# Nanobody mutations at the interface with a nuclear transport factor 2 family protein

The target is a nuclear transport factor 2 family protein from Bacteroidota.

Target sequence: MKPTQLVFNFQLIEDKLNDAYVNNDCEKLEELLSNGWSIVEPSFGIISKTDFLKLMKEGKLVHSKMRKEVLQVKNFENIVIVISKGKNIGEYLNVPFDIEVWVTNIFRIENSRWVCILTQEAPIPCVVA

Starting nanobody, numbered sequentially along the chain: QVQLVESGGGLVQTGGSLRLSCAASGRTFSISIMGWFRQAPGKEREFVSSIKWSDGSTFYANSVKGRFTISRDNAKNTVYLQMNSLKAEDTAVYYCAASRYGYLVMNVLSGLSYWGQGTQVTVSS

None of these binders has been made or assayed; all structures and binding effects are computed predictions.

## CDR3 and its neighbors

With alanine in place of Ser50, valine in place of Gly102, leucine in place of Tyr103 and phenylalanine in place of Val105, the binder is predicted to grip the target far worse. No reliable pose emerges. In the starting design, which remains the baseline, Tyr103 hydrogen-bonds to target Glu41 and packs against target Phe97, Ile99 and Pro123. Leucine cannot supply that bond, although any of the mutations could be responsible.

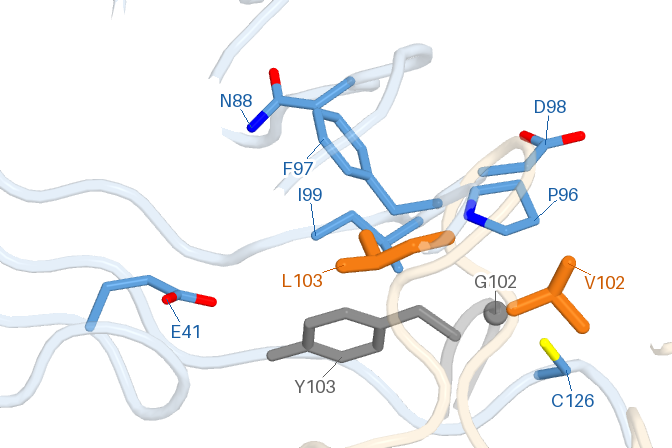
Leucine in place of Tyr103 and valine in place of Gly102, laid onto the earlier pose near target Glu41, Phe97 and Ile99, with old side chains gray, new ones orange and target residues blue. The close-ups each come from a single predicted structure, whose polar contacts are dashed; the text goes by what most predictions agree on, which may be fewer bonds.

Isoleucine in place of Met106, with asparagine in place of Ser110, appears to compromise predicted binding severely. The original residues only graze target Leu93 and Pro42, respectively, and such light contacts do not explain why the variant cannot be placed with confidence.

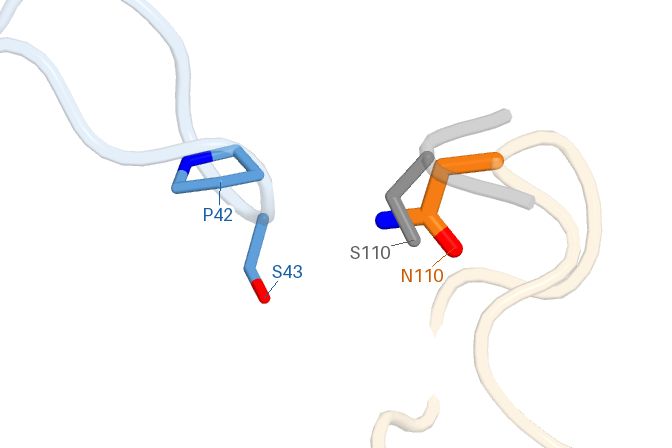
Asparagine in place of Ser110, with target Pro42 and Ser43.

When introduced together, methionine in place of Trp53, leucine in place of Tyr101, asparagine in place of Ser110 and asparagine in place of Ser113 improve predicted binding. Tyr101 lies along target Pro123, Ile124 and Pro125, whereas Leu101 meets target Pro42. Asn110 brushes target Ser43, and positions 53 and 113 have no persistent contact before or after.

Elsewhere, binder Lys52 gains a hydrogen bond to the backbone of target Asp98, Phe59 packs against that aspartate, and Ser54 replaces Ser32 against target Cys126. Binder Arg100 and Gly102 lose their backbone bonds to the target. This suggests a reseating of the loops, attributable to no single mutation. The variant becomes the baseline.

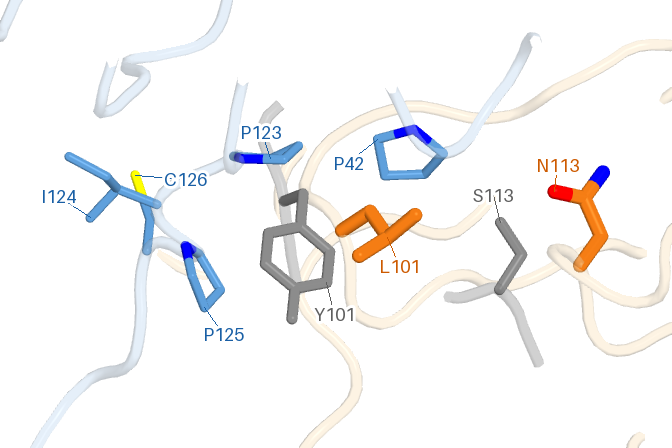
Leucine in place of Tyr101 and asparagine in place of Ser113, with target Pro42 and Pro123 to Cys126.

With alanine in place of Leu104 and arginine in place of Leu112, both in CDR3, the modelled grip is much weaker and no dependable pose remains. In the baseline, Leu104 skims target Val95, while Leu112 rests on target Pro42 and Ser43. A long, charged side chain may suit that uncharged loop poorly.

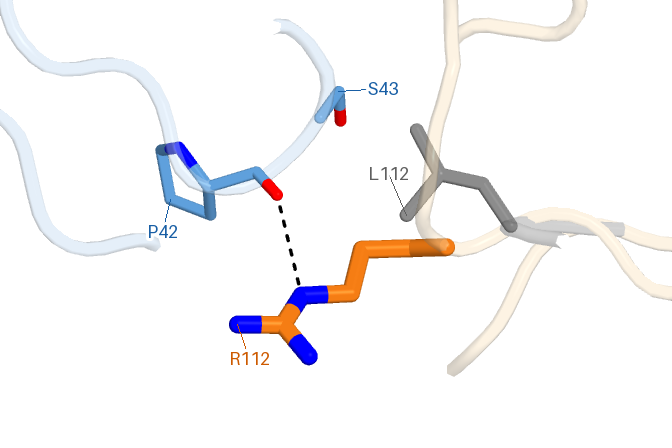
Arginine in place of Leu112, with target Pro42 and Ser43.

## Around target Pro96 and Asp98

Valine in place of Ser54, with threonine in place of Phe59, appears to reduce predicted binding. In CDR2, Val54 keeps the contact with target Cys126 and adds target Val127. Thr59 reaches only target Pro96, whereas the phenyl ring also covers target Asp98, and binder Lys52 loses its packing and salt bridge with that aspartate. The losses around Asp98 plausibly outweigh the added nonpolar contact.

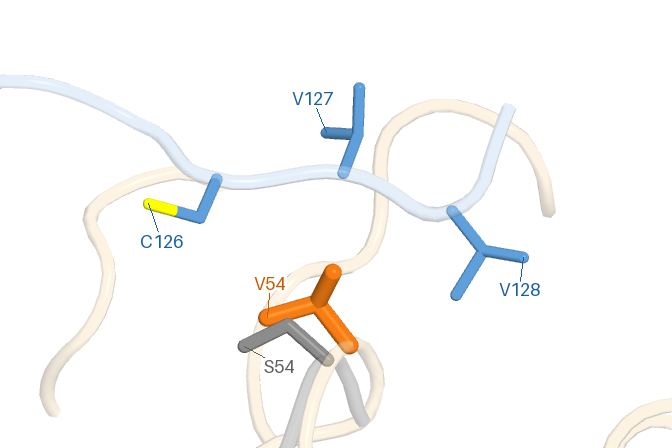
Valine in place of Ser54, with target Cys126, Val127 and Val128.

Serine in place of Phe29 and glutamate in place of Phe59 greatly impair predicted binding. Position 29, in CDR1, gives up a faint contact with target Val127, and binder Ser54 leaves target Cys126. Glu59 retains target Pro96 but loses target Asp98, whose negative charge may repel it.

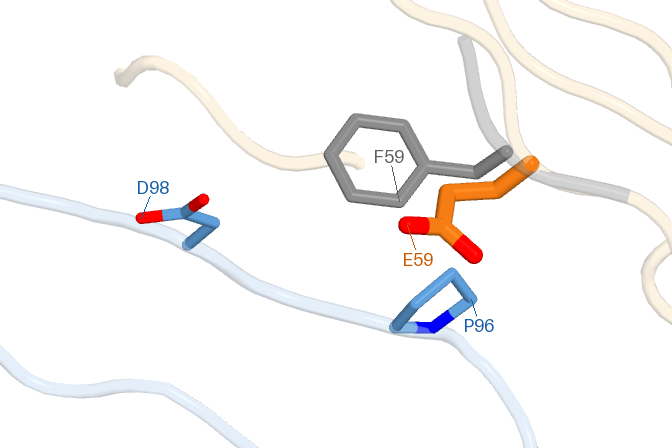
Glutamate in place of Phe59, with target Pro96 and Asp98.

## The target loops at Ser43 and Leu93

With isoleucine in place of Met106 and serine in place of Leu112, the binder is expected to hold the target better. Met106 packs against target Val95 in the baseline; the branched isoleucine covers both Val95 and Leu93. Ser112 exchanges leucine's packing on target Pro42 and Ser43 for a hydrogen bond to Ser43. Each side chain seems matched to its surroundings, one nonpolar and one polar.

Both mutations are carried into the new baseline. Ile106 and Asn110, which fare badly as a pair in the starting design, now coexist, so their effect appears to depend on the surrounding sequence.

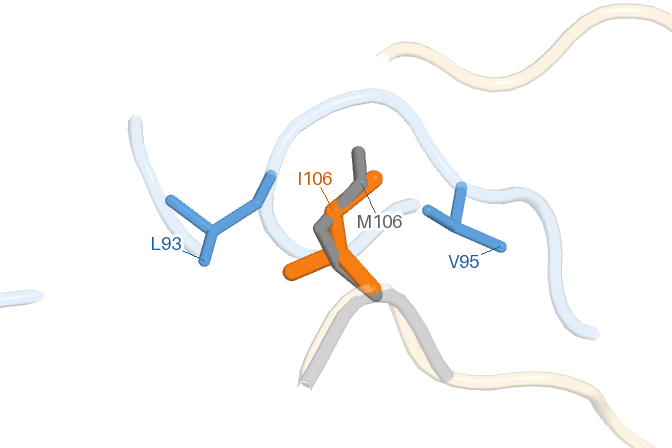
Isoleucine in place of Met106, with target Leu93 and Val95.

Histidine in place of Lys52, leucine in place of Phe59, phenylalanine in place of Tyr103 and aspartate in place of Asn110 appear to undermine predicted binding sharply. The complex has no trustworthy pose. The mutations alter both baseline partners of target Asp98, add a charge beside target Ser43, and remove the hydroxyl of Tyr103, a residue that now hydrogen-bonds to target Glu41 and Ser43.

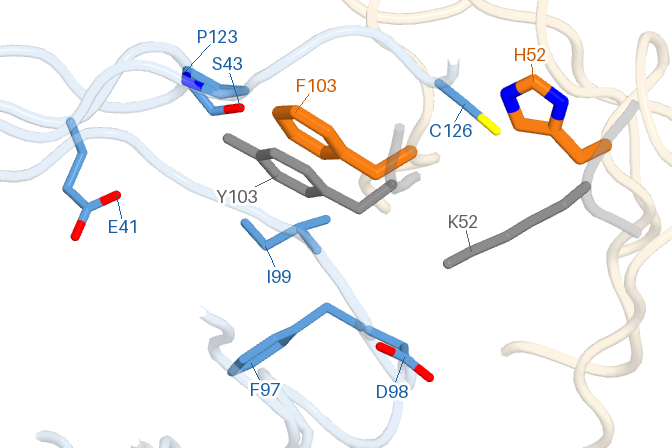
Phenylalanine in place of Tyr103 and histidine in place of Lys52, with target Glu41, Ser43, Phe97 and Asp98.

## The target's C-terminal segment

When combined, leucine in place of Phe29, alanine in place of Ser30, isoleucine in place of Ser32 and asparagine in place of Ser112 markedly weaken modelled binding. Positions 29 and 30 lose their slight contacts with target Val127. Ile32 packs against target Pro125, where serine only brushes Pro125 and Cys126, and Asn112 preserves the bond to target Ser43. These modest changes do not account for so large a decline.

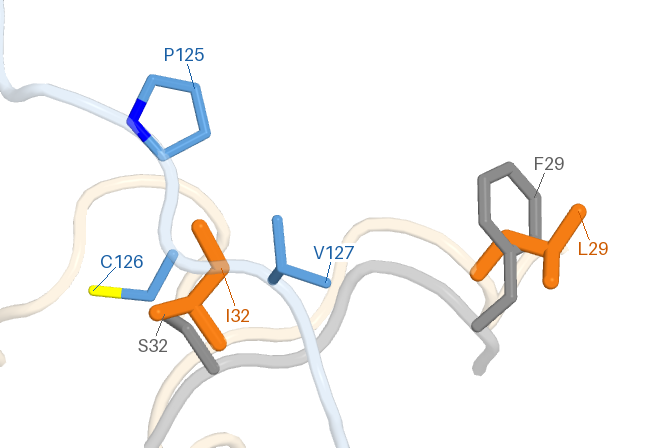
Isoleucine in place of Ser32 and leucine in place of Phe29, with target Pro125, Cys126 and Val127.

With histidine in place of Ser30 and threonine in place of Gly102, the predicted grip is far poorer. His30 no longer reaches target Val127. Thr102 packs against target Cys126, whereas glycine sits lightly by target Ile99 and Pro125. The added contact does not rescue the variant, perhaps because CDR3 needs glycine's small size or backbone freedom here.

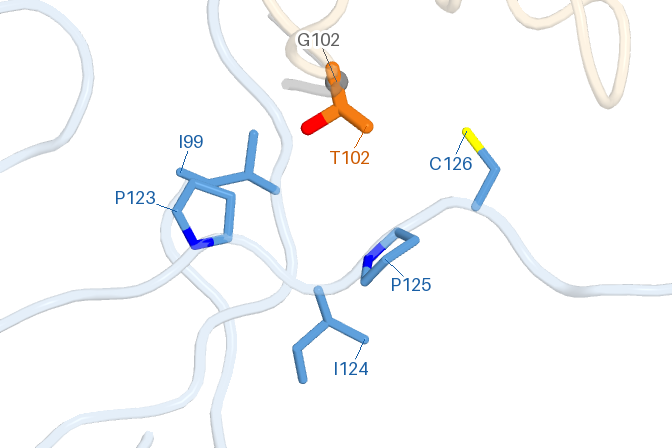
Threonine in place of Gly102, with target Ile99 and Pro123 to Cys126.

## The target strand from Val95 to Ile99 and its surroundings

Tyrosine in place of Phe59, with tryptophan in place of Leu104, appears highly damaging to predicted binding. No convincing pose is found. Tyrosine adds a hydroxyl to the ring lying on target Pro96 and Asp98, and tryptophan adds bulk where leucine grazes target Val95. Crowding at either site is possible.

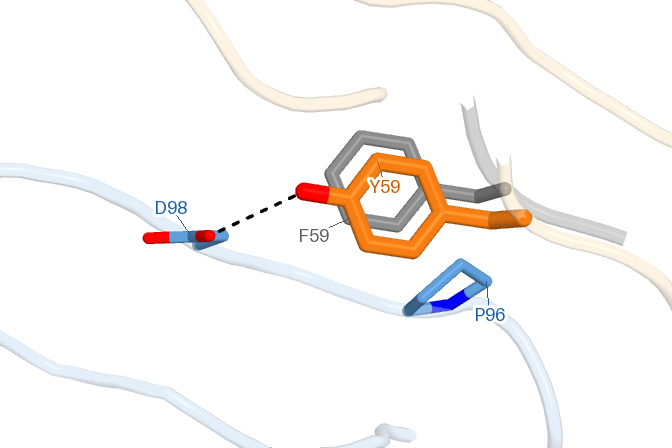
Tyrosine in place of Phe59, with target Pro96 and Asp98.

Valine in place of Arg100, glycine in place of Leu101, asparagine in place of Gly102 and phenylalanine in place of Tyr103 severely impair computed binding. The pose is unresolved. This stretch of CDR3 loses the leucine that meets target Pro42 and the hydroxyl suited to target Glu41 and Ser43. Moving the glycine may also reshape the loop.

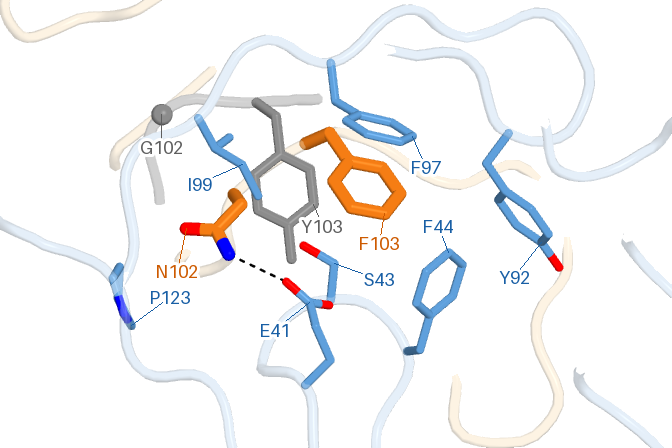
Phenylalanine in place of Tyr103 and asparagine in place of Gly102, with target Glu41, Ser43, Phe97, Ile99 and Pro123.

With tyrosine in place of Phe29, aspartate in place of Lys52, isoleucine in place of Tyr103 and tryptophan in place of Asn107, the binder is predicted to engage the target much less well. Its placement is again uncertain. Asp52 puts a negative charge where lysine bonds to the backbone of target Asp98, and Ile103 lacks both ring and hydroxyl. Trp107 adds bulk near target Phe44 and Tyr92.

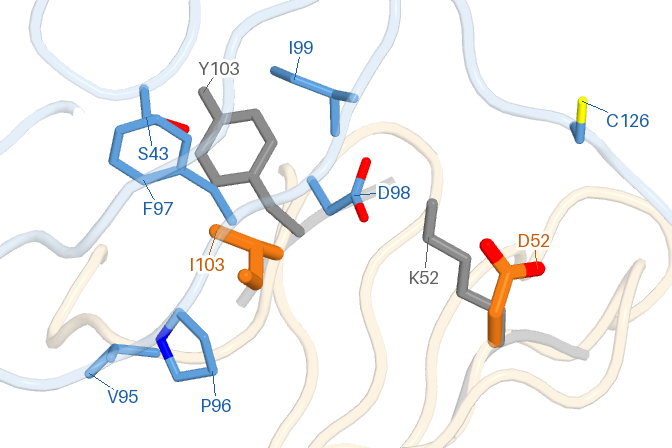
Isoleucine in place of Tyr103 and aspartate in place of Lys52, laid onto the earlier pose near target Ser43, Phe97, Asp98 and Ile99.

Asparagine in place of Ser32, tyrosine in place of Phe59, arginine in place of Gly102 and asparagine in place of Ser112 appear to erode predicted binding heavily. The variant has no reliable pose. Every mutation enlarges a side chain at the interface, most drastically at position 102, where the space beside target Ile99 and Pro125 may not accommodate arginine.

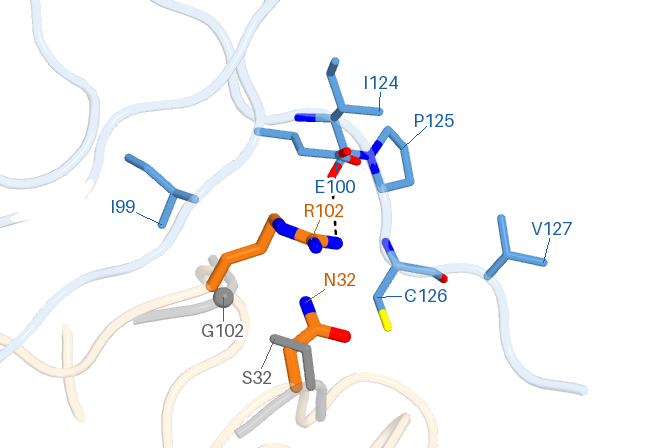
Arginine in place of Gly102 and asparagine in place of Ser32, with target Ile99, Glu100 and Ile124 to Val127.

## Around target Glu41 and Phe97

When introduced into the baseline, valine in place of Phe29, asparagine in place of Ser32, phenylalanine in place of Tyr103 and isoleucine in place of Asn107 lower predicted binding. Phe103 still packs against target Ser43, Phe97 and Ile99 but loses its hydrogen bonds and target Pro123, while Val29 leaves target Val127. Asn32 gains packing on target Cys126, and Ile107 on target Tyr92 and Leu93. Binder Leu101 and Asn110 also engage target Ser43 more closely. These gains seemingly fail to offset the missing hydroxyl.

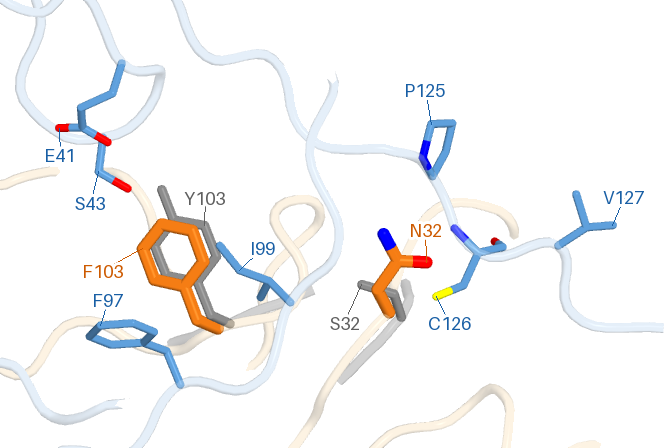
Phenylalanine in place of Tyr103 and asparagine in place of Ser32, with target Glu41, Ser43, Phe97, Ile99 and Cys126.

With aspartate in place of Ser54, threonine in place of Arg100, phenylalanine in place of Tyr103 and valine in place of Ile106, the modelled grip is weaker. Phe103 suffers the same losses, although binder Leu101 picks up target Pro123. Asp54 stays on target Cys126, Thr100 drops a marginal contact with target Pro125, and the shorter Val106 keeps target Leu93 but not Val95. Reduced hydrogen bonding and nonpolar coverage may both contribute.

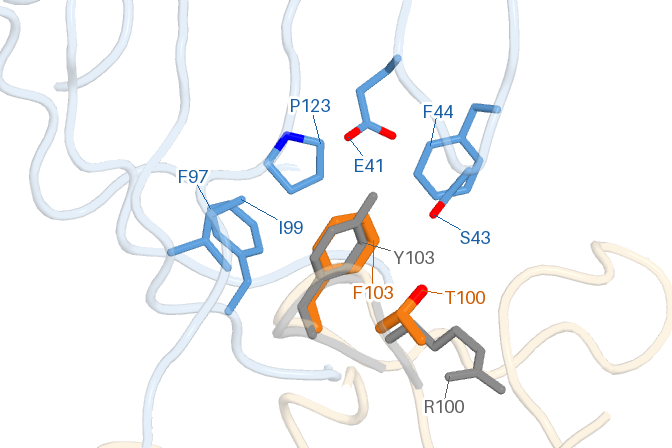
Phenylalanine in place of Tyr103 and threonine in place of Arg100, with target Glu41, Ser43, Phe97, Ile99 and Pro123.

Phenylalanine in place of Ser30, tryptophan in place of Phe59, leucine in place of Tyr103 and threonine in place of Ser112 appear to compromise predicted binding greatly. No pose is well supported. Leu103 cannot reproduce the side-chain bonds to target Glu41 and Ser43, and the other mutations add bulk near target Val127, Pro96 and Ser43.

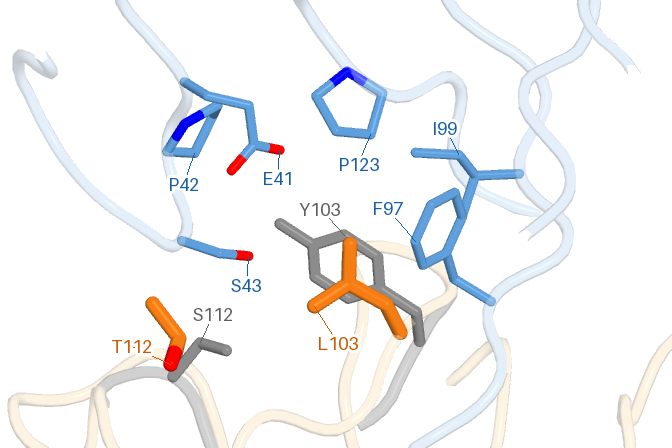
Leucine in place of Tyr103 and threonine in place of Ser112, with target Glu41, Ser43, Phe97, Ile99 and Pro123.

## What the target favors

The best design carries Met53, Leu101, Ile106, Asn110, Ser112 and Asn113. It is predicted to bind far better than the starting nanobody, with a confidently modelled interface.

Its sequence: QVQLVESGGGLVQTGGSLRLSCAASGRTFSISIMGWFRQAPGKEREFVSSIKMSDGSTFYANSVKGRFTISRDNAKNTVYLQMNSLKAEDTAVYYCAASRLGYLVINVLNGSNYWGQGTQVTVSS

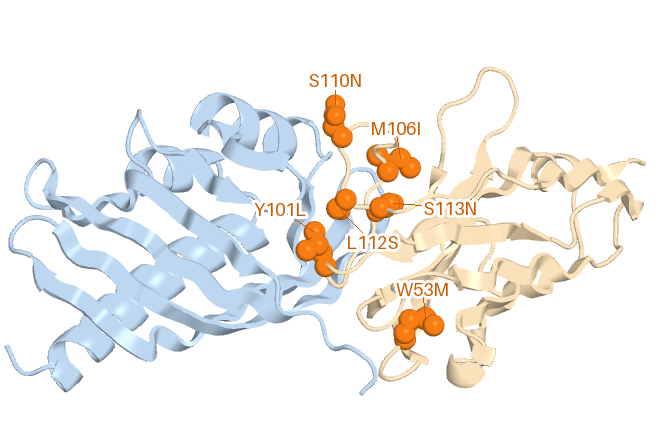
The whole final complex, with the target pale blue, the binder pale orange and side chains that differ from the start as orange spheres.

The predictions favor tyrosine at binder position 103, whose ring packs against target Phe97, Ile99 and Pro123 and whose hydroxyl suits target Glu41 and Ser43. They favor nonpolar cover for target Leu93, Val95 and Pro96, supplied by Ile106, Phe59 and framework residues Phe37 and Phe47. Lys52 provides a hydrogen-bond donor for the backbone of target Asp98. Along target Pro42, Ser43 and Phe44, the preferred partners are Leu101, a small polar Ser112 and Val105, respectively, while Ser54 meets target Cys126.

The predictions argue against acidic residues facing target Asp98 and against replacing Phe59, Gly102 or Tyr103. Changes to CDR1 and Leu104 likewise appear only in poorer variants. Because mutations always come in groups, these preferences remain inferences, and added packing alone does not ensure better predicted binding.